# A nanobody against an archease domain-containing protein

The starting design was a 122-residue nanobody modelled against an archease domain-containing protein from Candidatus Kaiserbacteria. All structures and binding effects described here were computed, not measured at the bench.

Target sequence: MSYSFHEHTADVRMHVESKSFPALFRQSLLGVFEFLRPIALPPKVEHTIDVRSPDSSALLVDFLNEALSQALANKETYDSVQFLSLHSGALRAKLRGHRISSFGEDIKAITYHEAKVQQDEKGVWHAHIVFDI

Starting design: QVQLQESGGGSVQAGGSLKLSCAASGRSISDYSVGWFRQAPGQDREFVATILLNGVTVYADSVKGRFTISRDNAKNTGYLQMNSLKPEDTAVYYCAATEVLRGRVGGGKRYWGQGTQVTVSS

Predicted starting complex, target first:
Amino acid sequence: MSYSFHEHTADVRMHVESKSFPALFRQSLLGVFEFLRPIALPPKVEHTIDVRSPDSSALLVDFLNEALSQALANKETYDSVQFLSLHSGALRAKLRGHRISSFGEDIKAITYHEAKVQQDEKGVWHAHIVFDI
Amino acid sequence: QVQLQESGGGSVQAGGSLKLSCAASGRSISDYSVGWFRQAPGQDREFVATILLNGVTVYADSVKGRFTISRDNAKNTGYLQMNSLKPEDTAVYYCAATEVLRGRVGGGKRYWGQGTQVTVSS
């Protein structure tokens, strides 16, 4: 096994706005999987996931990482989500989508670095999430 | 097929601003995510920014806070506002449109413009 010094792929920052807390999570999920540029196959898939985290920012990061992990392990993409429950520190959700042959882009990790979920004074929800690509 | 034409490139001093446009024809951009990539001499083409179909934006860390991507579906055009330009932003900038096939089988094909030169002098 050899070791080589490779140029790091640049970090990227995703910005999401929404009118509600569930919509913030839905739009973030759709953003991740649209960014990945999947090549979808006919078989449909569904998974139920449970996520618990200390706060809403961590919850979003953990949610997106769980979805990404499932997608990579099973060769799937997700284009819809049904929240069975969603609170500031926990969620249960059904992810739905398709099997894939490949993704056109790569995400190595969705990081906690500068992750932020907050609601502004006009009631609009904002998320800022950093990906390693 | 969608066809893309970049404009708005040019030369500017460091600290200056430019606004790039990506005019689409042949198809409406409302079915595409719109992105910008750049390539400096001797370097690989690198991701700059994309605006996804649902309005989510994604930026390379290197342009954080300085560049703003937007789109106007009525004018069939995407934009990249570049502020606080630095010499390291010097590159050919390429517009890309990626088909969004949400809920459907197949792959999102990506279409490229011809590129527009941006040169930032110190």
């Amino acid at each position: 096994m050899s070791y080589s010094f490779h140029e790091h792929t640049a970090d990227v920052r995703m910005h999401v706005e929404s009118k509600s807390f569930p919509a913030l999570f839905r739009q973030s999920l759709l953003g991740v999987f649209e960014f990945l540029r999947p090549i979808a196959l006919p078989p449909k898939v569904e998974h139920t996931i449970d996520v618990r985290s200390p706060d809403s920012s961590a919850l979003l990061v953990d949610f997106l990482n769980e979805a990404l992990s499932q997608a990579l392990a099973n060769k799937e993409t997700y284009d819809s989500v049904q929240f069975l429950s969603l609170h500031s520190g926990a969620l249960r959700a059904k992810l739905r989508g398709h099997r894939i042959s490949s993704f056109g882009e790569d995400i190595k990790a969705i990081t906690y670095h500068e992750a932020k979920v907050q609601q502004d004074e006009k009631g609009v929800w904002h998320a800022h999430i950093v990906f390693d690509i | 097929q969608v066809q893309l034409q970049e404009s708005g490139g040019g030369s500017v001093q460091a600290g200056g601003s430019l606004k790039l446009s990506c005019a689409a024809s042949g198809r409406s951009i409302s079915d595409y995510s719109v992105g910008w990539f750049r390539q400096a001499p001797g370097q690989d083409r690198e991701f700059v920014a994309t605006i996804l179909l649902n309005g989510v934006t994604v930026y390379a860390d290197s342009v954080k806070g300085r560049f703003t991507i937007s789109r106007d579906n009525a004018k069939n055009t995407g934009y990249l506002q570049m502020n606080s330009l630095k010499p390291e932003d010097t590159a050919v900038y390429y517009c890309a449109a990626t088909e969004v096939l949400r809920g459907r089988v197949g792959g999102g094909k990506r279409y490229w413009g011809q590129g527009t030169q941006v040169t930032v002098s110190s």

Residues are numbered sequentially along each chain, not by an antibody scheme. The binder's CDR2 lay along a target strand, with Thr57 and Tyr59 making backbone hydrogen bonds to target His15 and Arg13. Binder Val56 and Val58 faced a hydrophobic patch formed by that strand and a helix, and framework Asp61 made a salt bridge with target Arg13. CDR3 reached the target loop running from Arg37 to Pro42. Each trial edited the best design so far, called the parent.

## 1. Val56Ile and Thr57Phe

Binder Val56 touched target Met14 and Val16, while Thr57 held target His15 through the backbone. Editing both gave a predicted gain, and this design became the parent. Ile56 additionally reached target Gln27 and Gly31 in the helix. Phe57 kept the backbone bond and lay against target His15 and Glu17. The larger side chains probably buried more surface, though their contributions were not separated.

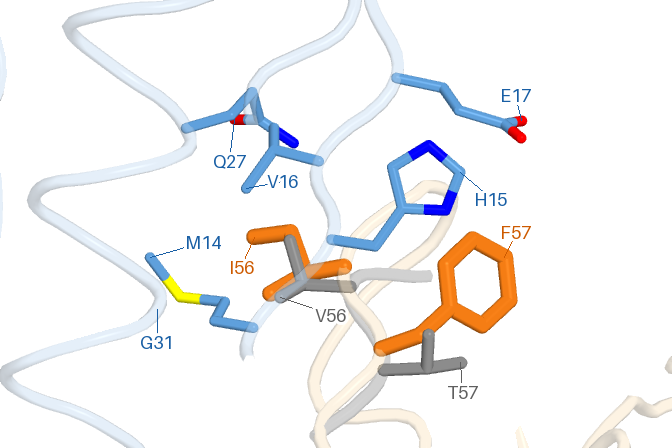
Val56Ile and Thr57Phe, with old side chains gray, new ones orange, and target Met14, His15, Val16, Glu17, Gln27 and Gly31 blue. Each close-up shows one of several predicted models, with close polar atoms joined by dashes; the text follows the consensus of the predictions, so the two can differ.

## 2. Leu53Gly and Arg110Thr

Binder Leu53 touched target Leu30. Binder Arg110 lay against the like-charged target Arg37 and formed a salt bridge with target Glu105. The pair of edits was predicted to be severely damaging. Gly53 made a backbone hydrogen bond to target Glu34, and Thr110 bonded to Arg37. These apparently could not replace the leucine packing and the lost salt bridges, including one from binder Lys64 to target Glu114.

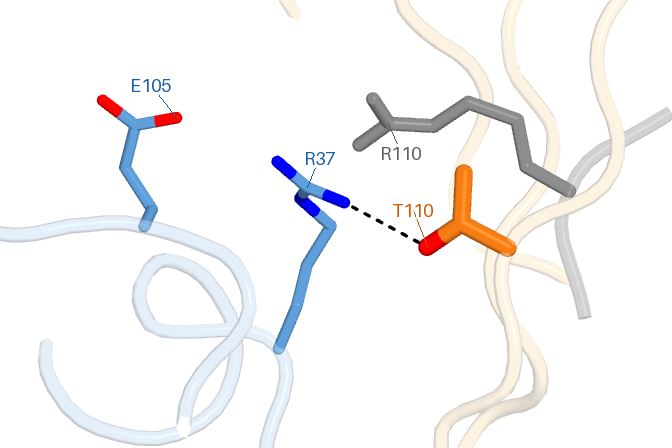
Arg110Thr with target Arg37 and Glu105.

## 3. Val100Pro and Gly106Glu

In CDR3, Val100 contacted target Glu34, and Gly106 shared a backbone hydrogen bond with target Ala40. The result was a large predicted loss. The binder could not be placed reliably, leaving no contacts to interpret. Adding proline and removing glycine both restrict a backbone, so either may have distorted the loop.

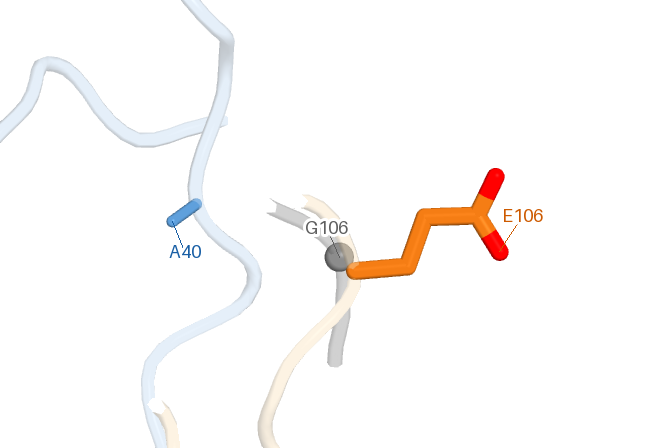
Gly106Glu with target Ala40.

## 4. Gly108Tyr

Binder Gly108 only grazed target Arg37 and Pro38. With tyrosine there, the design was far inferior by the score. Its bound position was uncertain, but a plausible explanation is that a bulky ring did not fit where CDR3 passed the target loop.

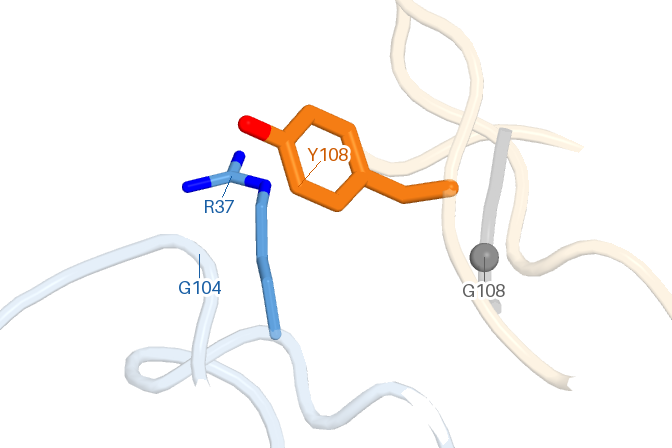
Gly108Tyr with target Arg37 and Gly104.

## 5. Val58Ile

Binder Val58 sat among target Val12, Met14 and Phe35. Isoleucine was predicted to be advantageous and was carried forward. It touched the same residues, so its extra carbon probably filled the hydrophobic patch more closely. The gain came despite loss of the salt bridge between binder Arg110 and target Glu105.

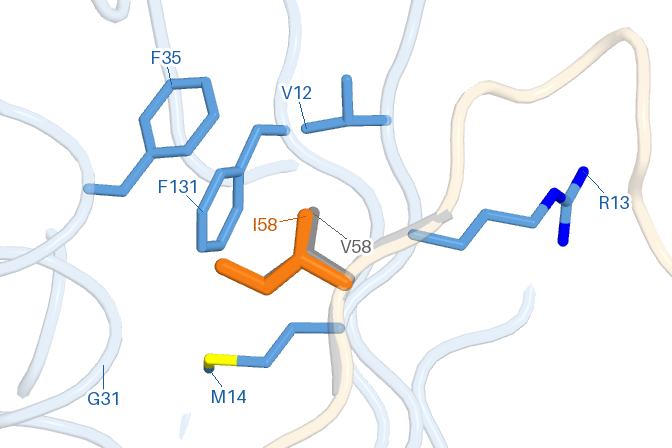
Val58Ile among target Val12, Arg13, Met14, Gly31, Phe35 and Phe131.

## 6. Gly55Asn

Binder Gly55 was hydrogen-bonded to target Glu17, backbone to backbone. The asparagine variant was superior by the score and became the parent. Asn55 kept that bond, rested against Glu17, and added hydrogen bonds to the Glu17 backbone and target Gln27. An amide can both donate and accept hydrogen bonds, which likely suited this polar spot between strand and helix.

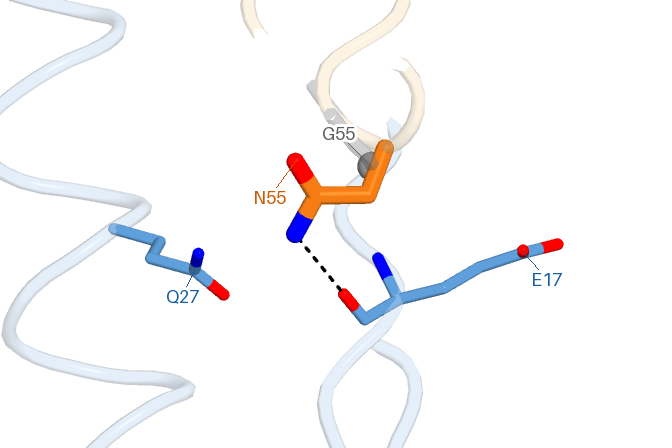
Gly55Asn with target Glu17 and Gln27.

## 7. Phe57Asn and Gly108Ser

The ring of binder Phe57 covered target His15 and Glu17, and the backbone of binder Gly108 bonded to target Arg37. Together the edits produced a predicted loss. Ser108 added a hydrogen bond to Arg37, but Asn57 kept only the backbone pairing. Binder Asn55 also lost its packing against Glu17 and its bond to target Gln27. Removing the ring was a likely cause, although serine may have contributed.

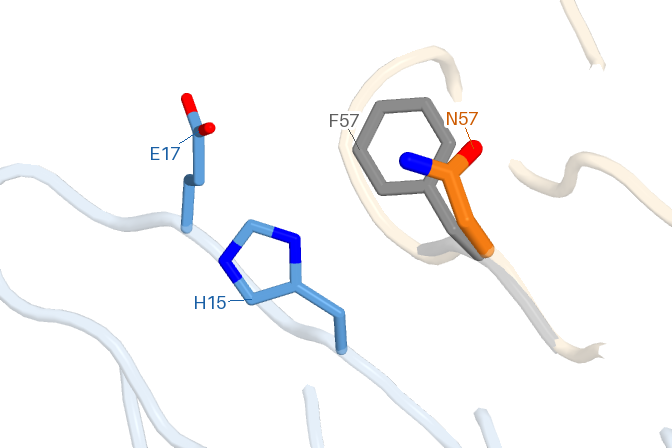
Phe57Asn with target His15 and Glu17.

## 8. Ile58Leu

Binder Ile58 contacted target Val12, Met14 and Phe35. Its isomer leucine was predicted to be tolerated, with no clear advantage, so the parent stayed. Leu58 kept the first two contacts and exchanged Phe35 for target Phe131. The patch seemed to accept either branching pattern at this size.

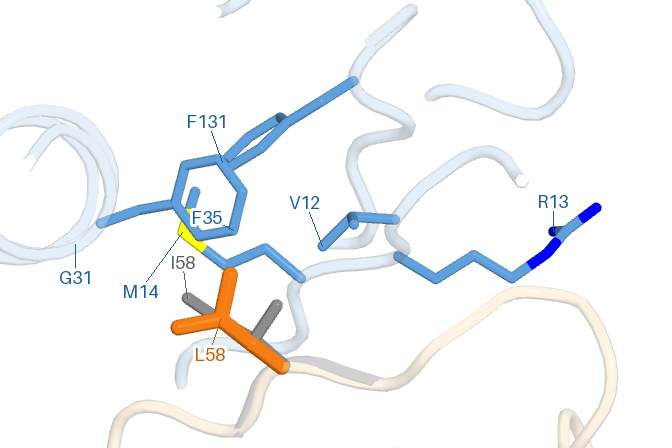
Ile58Leu among target Val12, Arg13, Met14, Gly31, Phe35 and Phe131.

## 9. Gly107Asp

Binder Gly107 made only faint contact with target Pro38 and Ile39. Aspartate left the prediction essentially unchanged and was not kept. Asp107 leaned against Ile39, and binder Leu52 picked up target Leu30. The new carboxylate formed no salt bridge, which may explain why it added little.

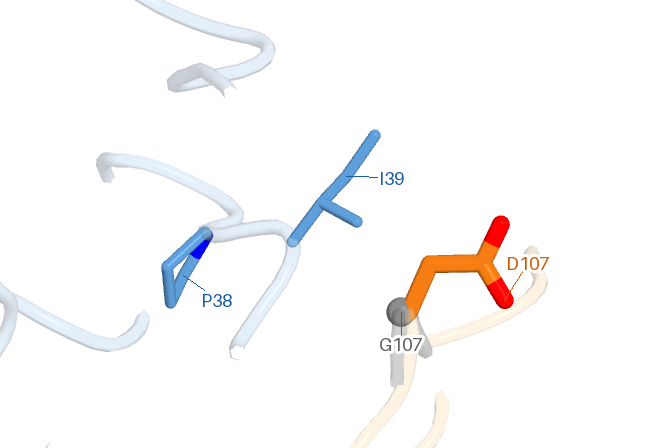
Gly107Asp with target Pro38 and Ile39.

## 10. Thr98Trp

Binder Thr98, near the start of CDR3, just brushed target Arg37. Tryptophan brought a large predicted loss. The indole settled against Arg37, but that residue lost its hydrogen bond to binder Gly108 and its packing with binder Arg110. The ring probably displaced interactions more useful than the one it made.

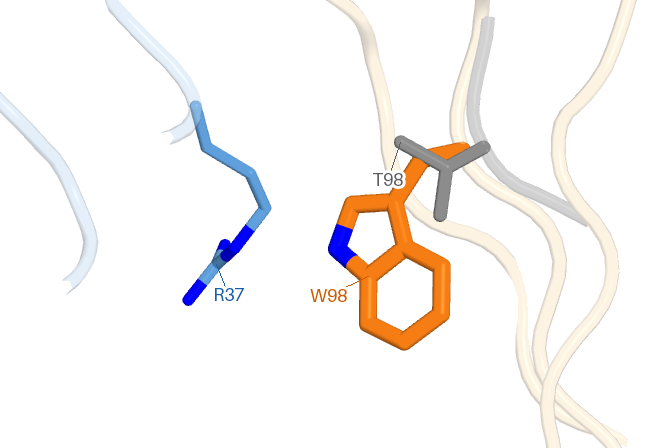
Thr98Trp with target Arg37.

## 11. Asn55Ser and Gly107Pro

Binder Asn55 bonded to target Glu17 and Gln27, while Gly107 skimmed target Pro38 and Ile39. The combination was level with the parent by the score and was not adopted. Ser55 retained the backbone pairing with Glu17 and a bond to Gln27. Pro107 met Ile39, and the backbones of binder Leu101 and Arg102 gained bonds to target Glu34. Serine may have preserved enough of asparagine's role, or the CDR3 contacts may have offset a loss.

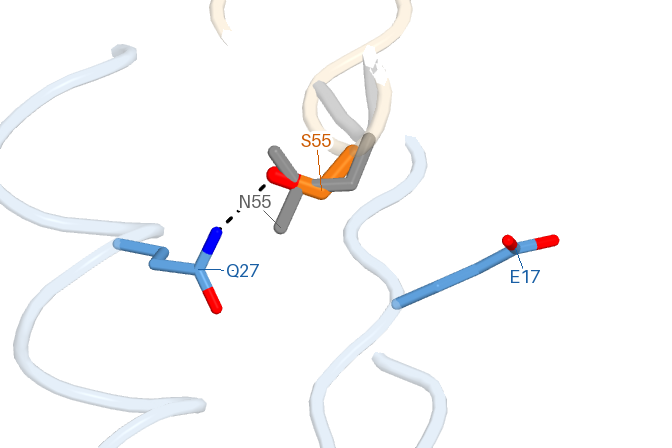
Asn55Ser with target Glu17 and Gln27.

## 12. Phe57Gly

Binder Phe57 paired with the backbone of target His15 and laid its ring over His15 and Glu17. Removing the side chain was predicted to be highly damaging. Gly57 scarcely reached the strand and lost the backbone bond, while binder Asn55 let go of Glu17. New helix contacts from binder residues 52 to 54 did not compensate. Glycine offers little surface and much flexibility, so it probably loosened the strand pairing.

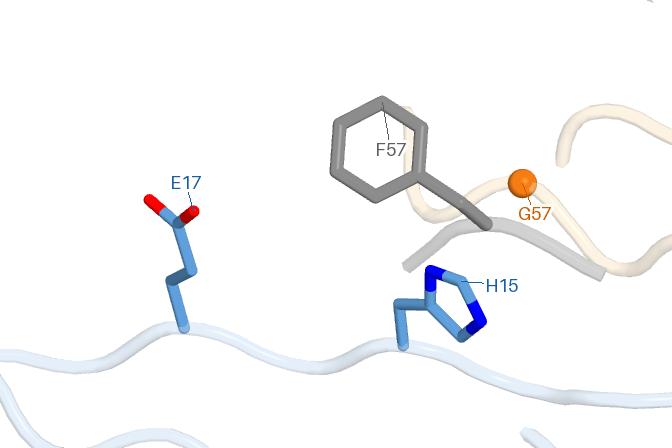
Phe57Gly with target His15 and Glu17.

## 13. Tyr59Trp

Binder Tyr59 made a backbone hydrogen bond with target Arg13. Tryptophan was predicted to be tolerated, without a gain, and the parent was retained. Trp59 kept the bond and spread over target Arg13 and His15, but binder Ile58 lost contact with target Val12. These changes may have cancelled out.

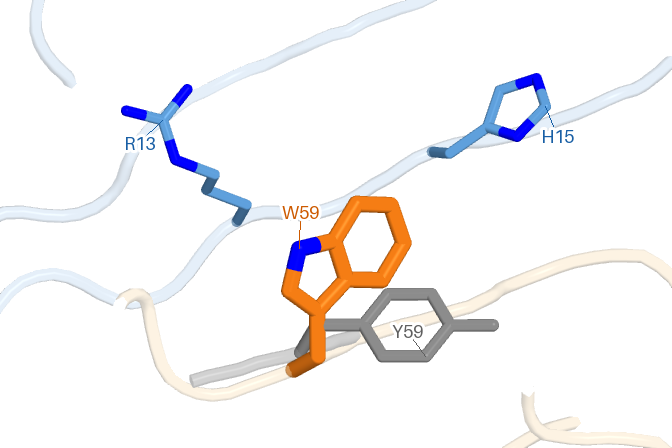
Tyr59Trp with target Arg13 and His15.

## 14. Asn55Gly and Phe57Thr

Binder Asn55 and Phe57, which between them engaged target His15, Glu17 and Gln27, reverted to their starting identities. The design was far inferior to the parent by the score. Thr57 kept only its backbone bond, Gly55 had no lasting contact, and binder Ile56 lost target Gly31. This suggested that the two replaced side chains had together helped to seat CDR2.

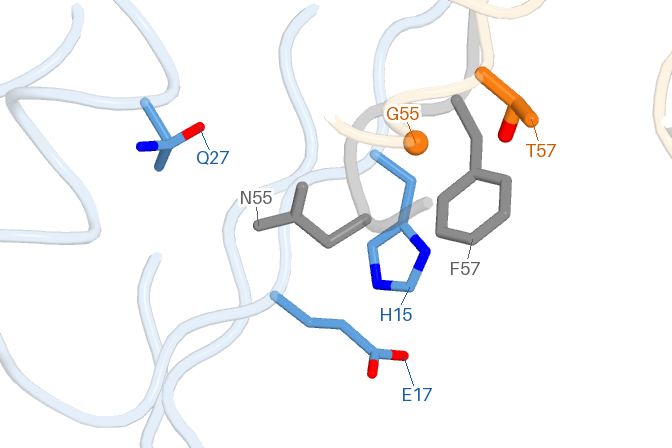
Asn55Gly and Phe57Thr with target His15, Glu17 and Gln27.

## 15. Gly106Ile and Arg110Trp

Binder Gly106 paired with the backbone of target Ala40, and binder Arg110 rested against target Arg37. A large predicted loss followed. Trp110 still touched Arg37, but Ile106 lost the Ala40 bond and made only glancing contact with target Pro38. A branched residue may have been unable to adopt glycine's conformation, though the tryptophan could also have been responsible.

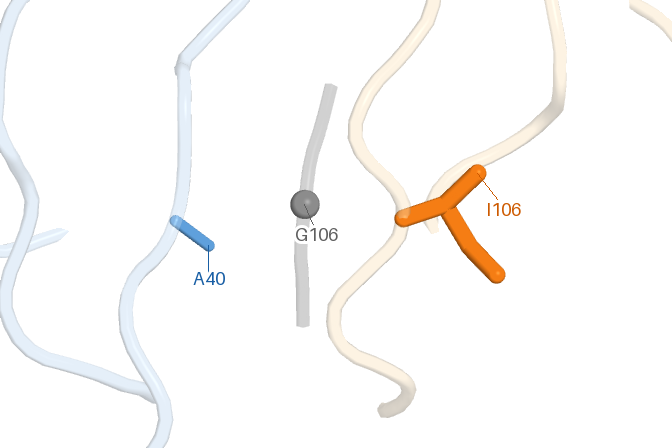
Gly106Ile with target Ala40.

## 16. Phe57Tyr and Arg110Asn

Binder Phe57 covered target His15 and Glu17, and binder Arg110 touched target Arg37. These edits were predicted to be strongly damaging. Tyr57 kept its His15 contacts but lost Glu17, while Asn110 still met Arg37. CDR3 even gained backbone bonds to target Glu34 and Pro38. The contacts did not explain so large a loss, and neither edit was tested alone.

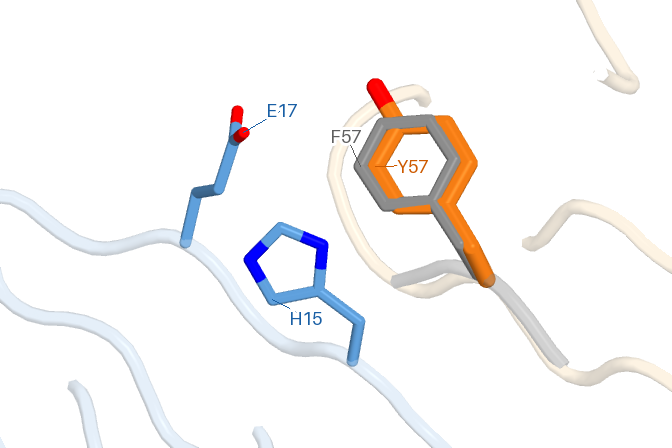
Phe57Tyr with target His15 and Glu17.

## The resulting design

The best design came from trial 6 and carried Gly55Asn, Val56Ile, Thr57Phe and Val58Ile, all in CDR2. It was far superior to the start by the score, and its interface was modelled with confidence.

Final design: QVQLQESGGGSVQAGGSLKLSCAASGRSISDYSVGWFRQAPGQDREFVATILLNNIFIYADSVKGRFTISRDNAKNTGYLQMNSLKPEDTAVYYCAATEVLRGRVGGGKRYWGQGTQVTVSS

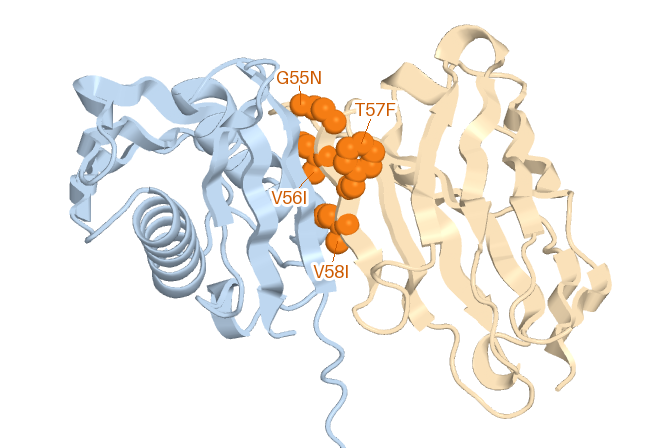
The final complex, with the target pale blue, the binder pale orange and side chains that differ from the start as orange spheres.

## What this target wants from a binder

The predictions favored a CDR2 paired backbone to backbone with the target strand from Arg13 to Glu17, with binder positions 55 to 58 at the heart of the interface. Position 55 suited a small hydrogen-bonding residue that reached target Gln27: asparagine, or possibly serine. Isoleucine at 56, introduced only alongside another edit, and isoleucine or leucine at 58 fitted the hydrophobic patch around target Met14. At 57, phenylalanine over target His15 and Glu17 was favored, and every design that replaced it fared worse.

In CDR3, the predictions favored keeping Gly106 and Gly108, whose backbones bonded to target Ala40 and Arg37, and avoiding large aromatic residues at 98 and 108. Keeping binder Arg110 also looked prudent despite the nearby positive charge, although it was only ever replaced in paired edits. Binder positions 59 and 107 accepted the substitutions tried without benefit. Overall, added contacts alone did not ensure a predicted gain: the improvements came from side chains that extended the CDR2 interface while preserving its backbone pairing.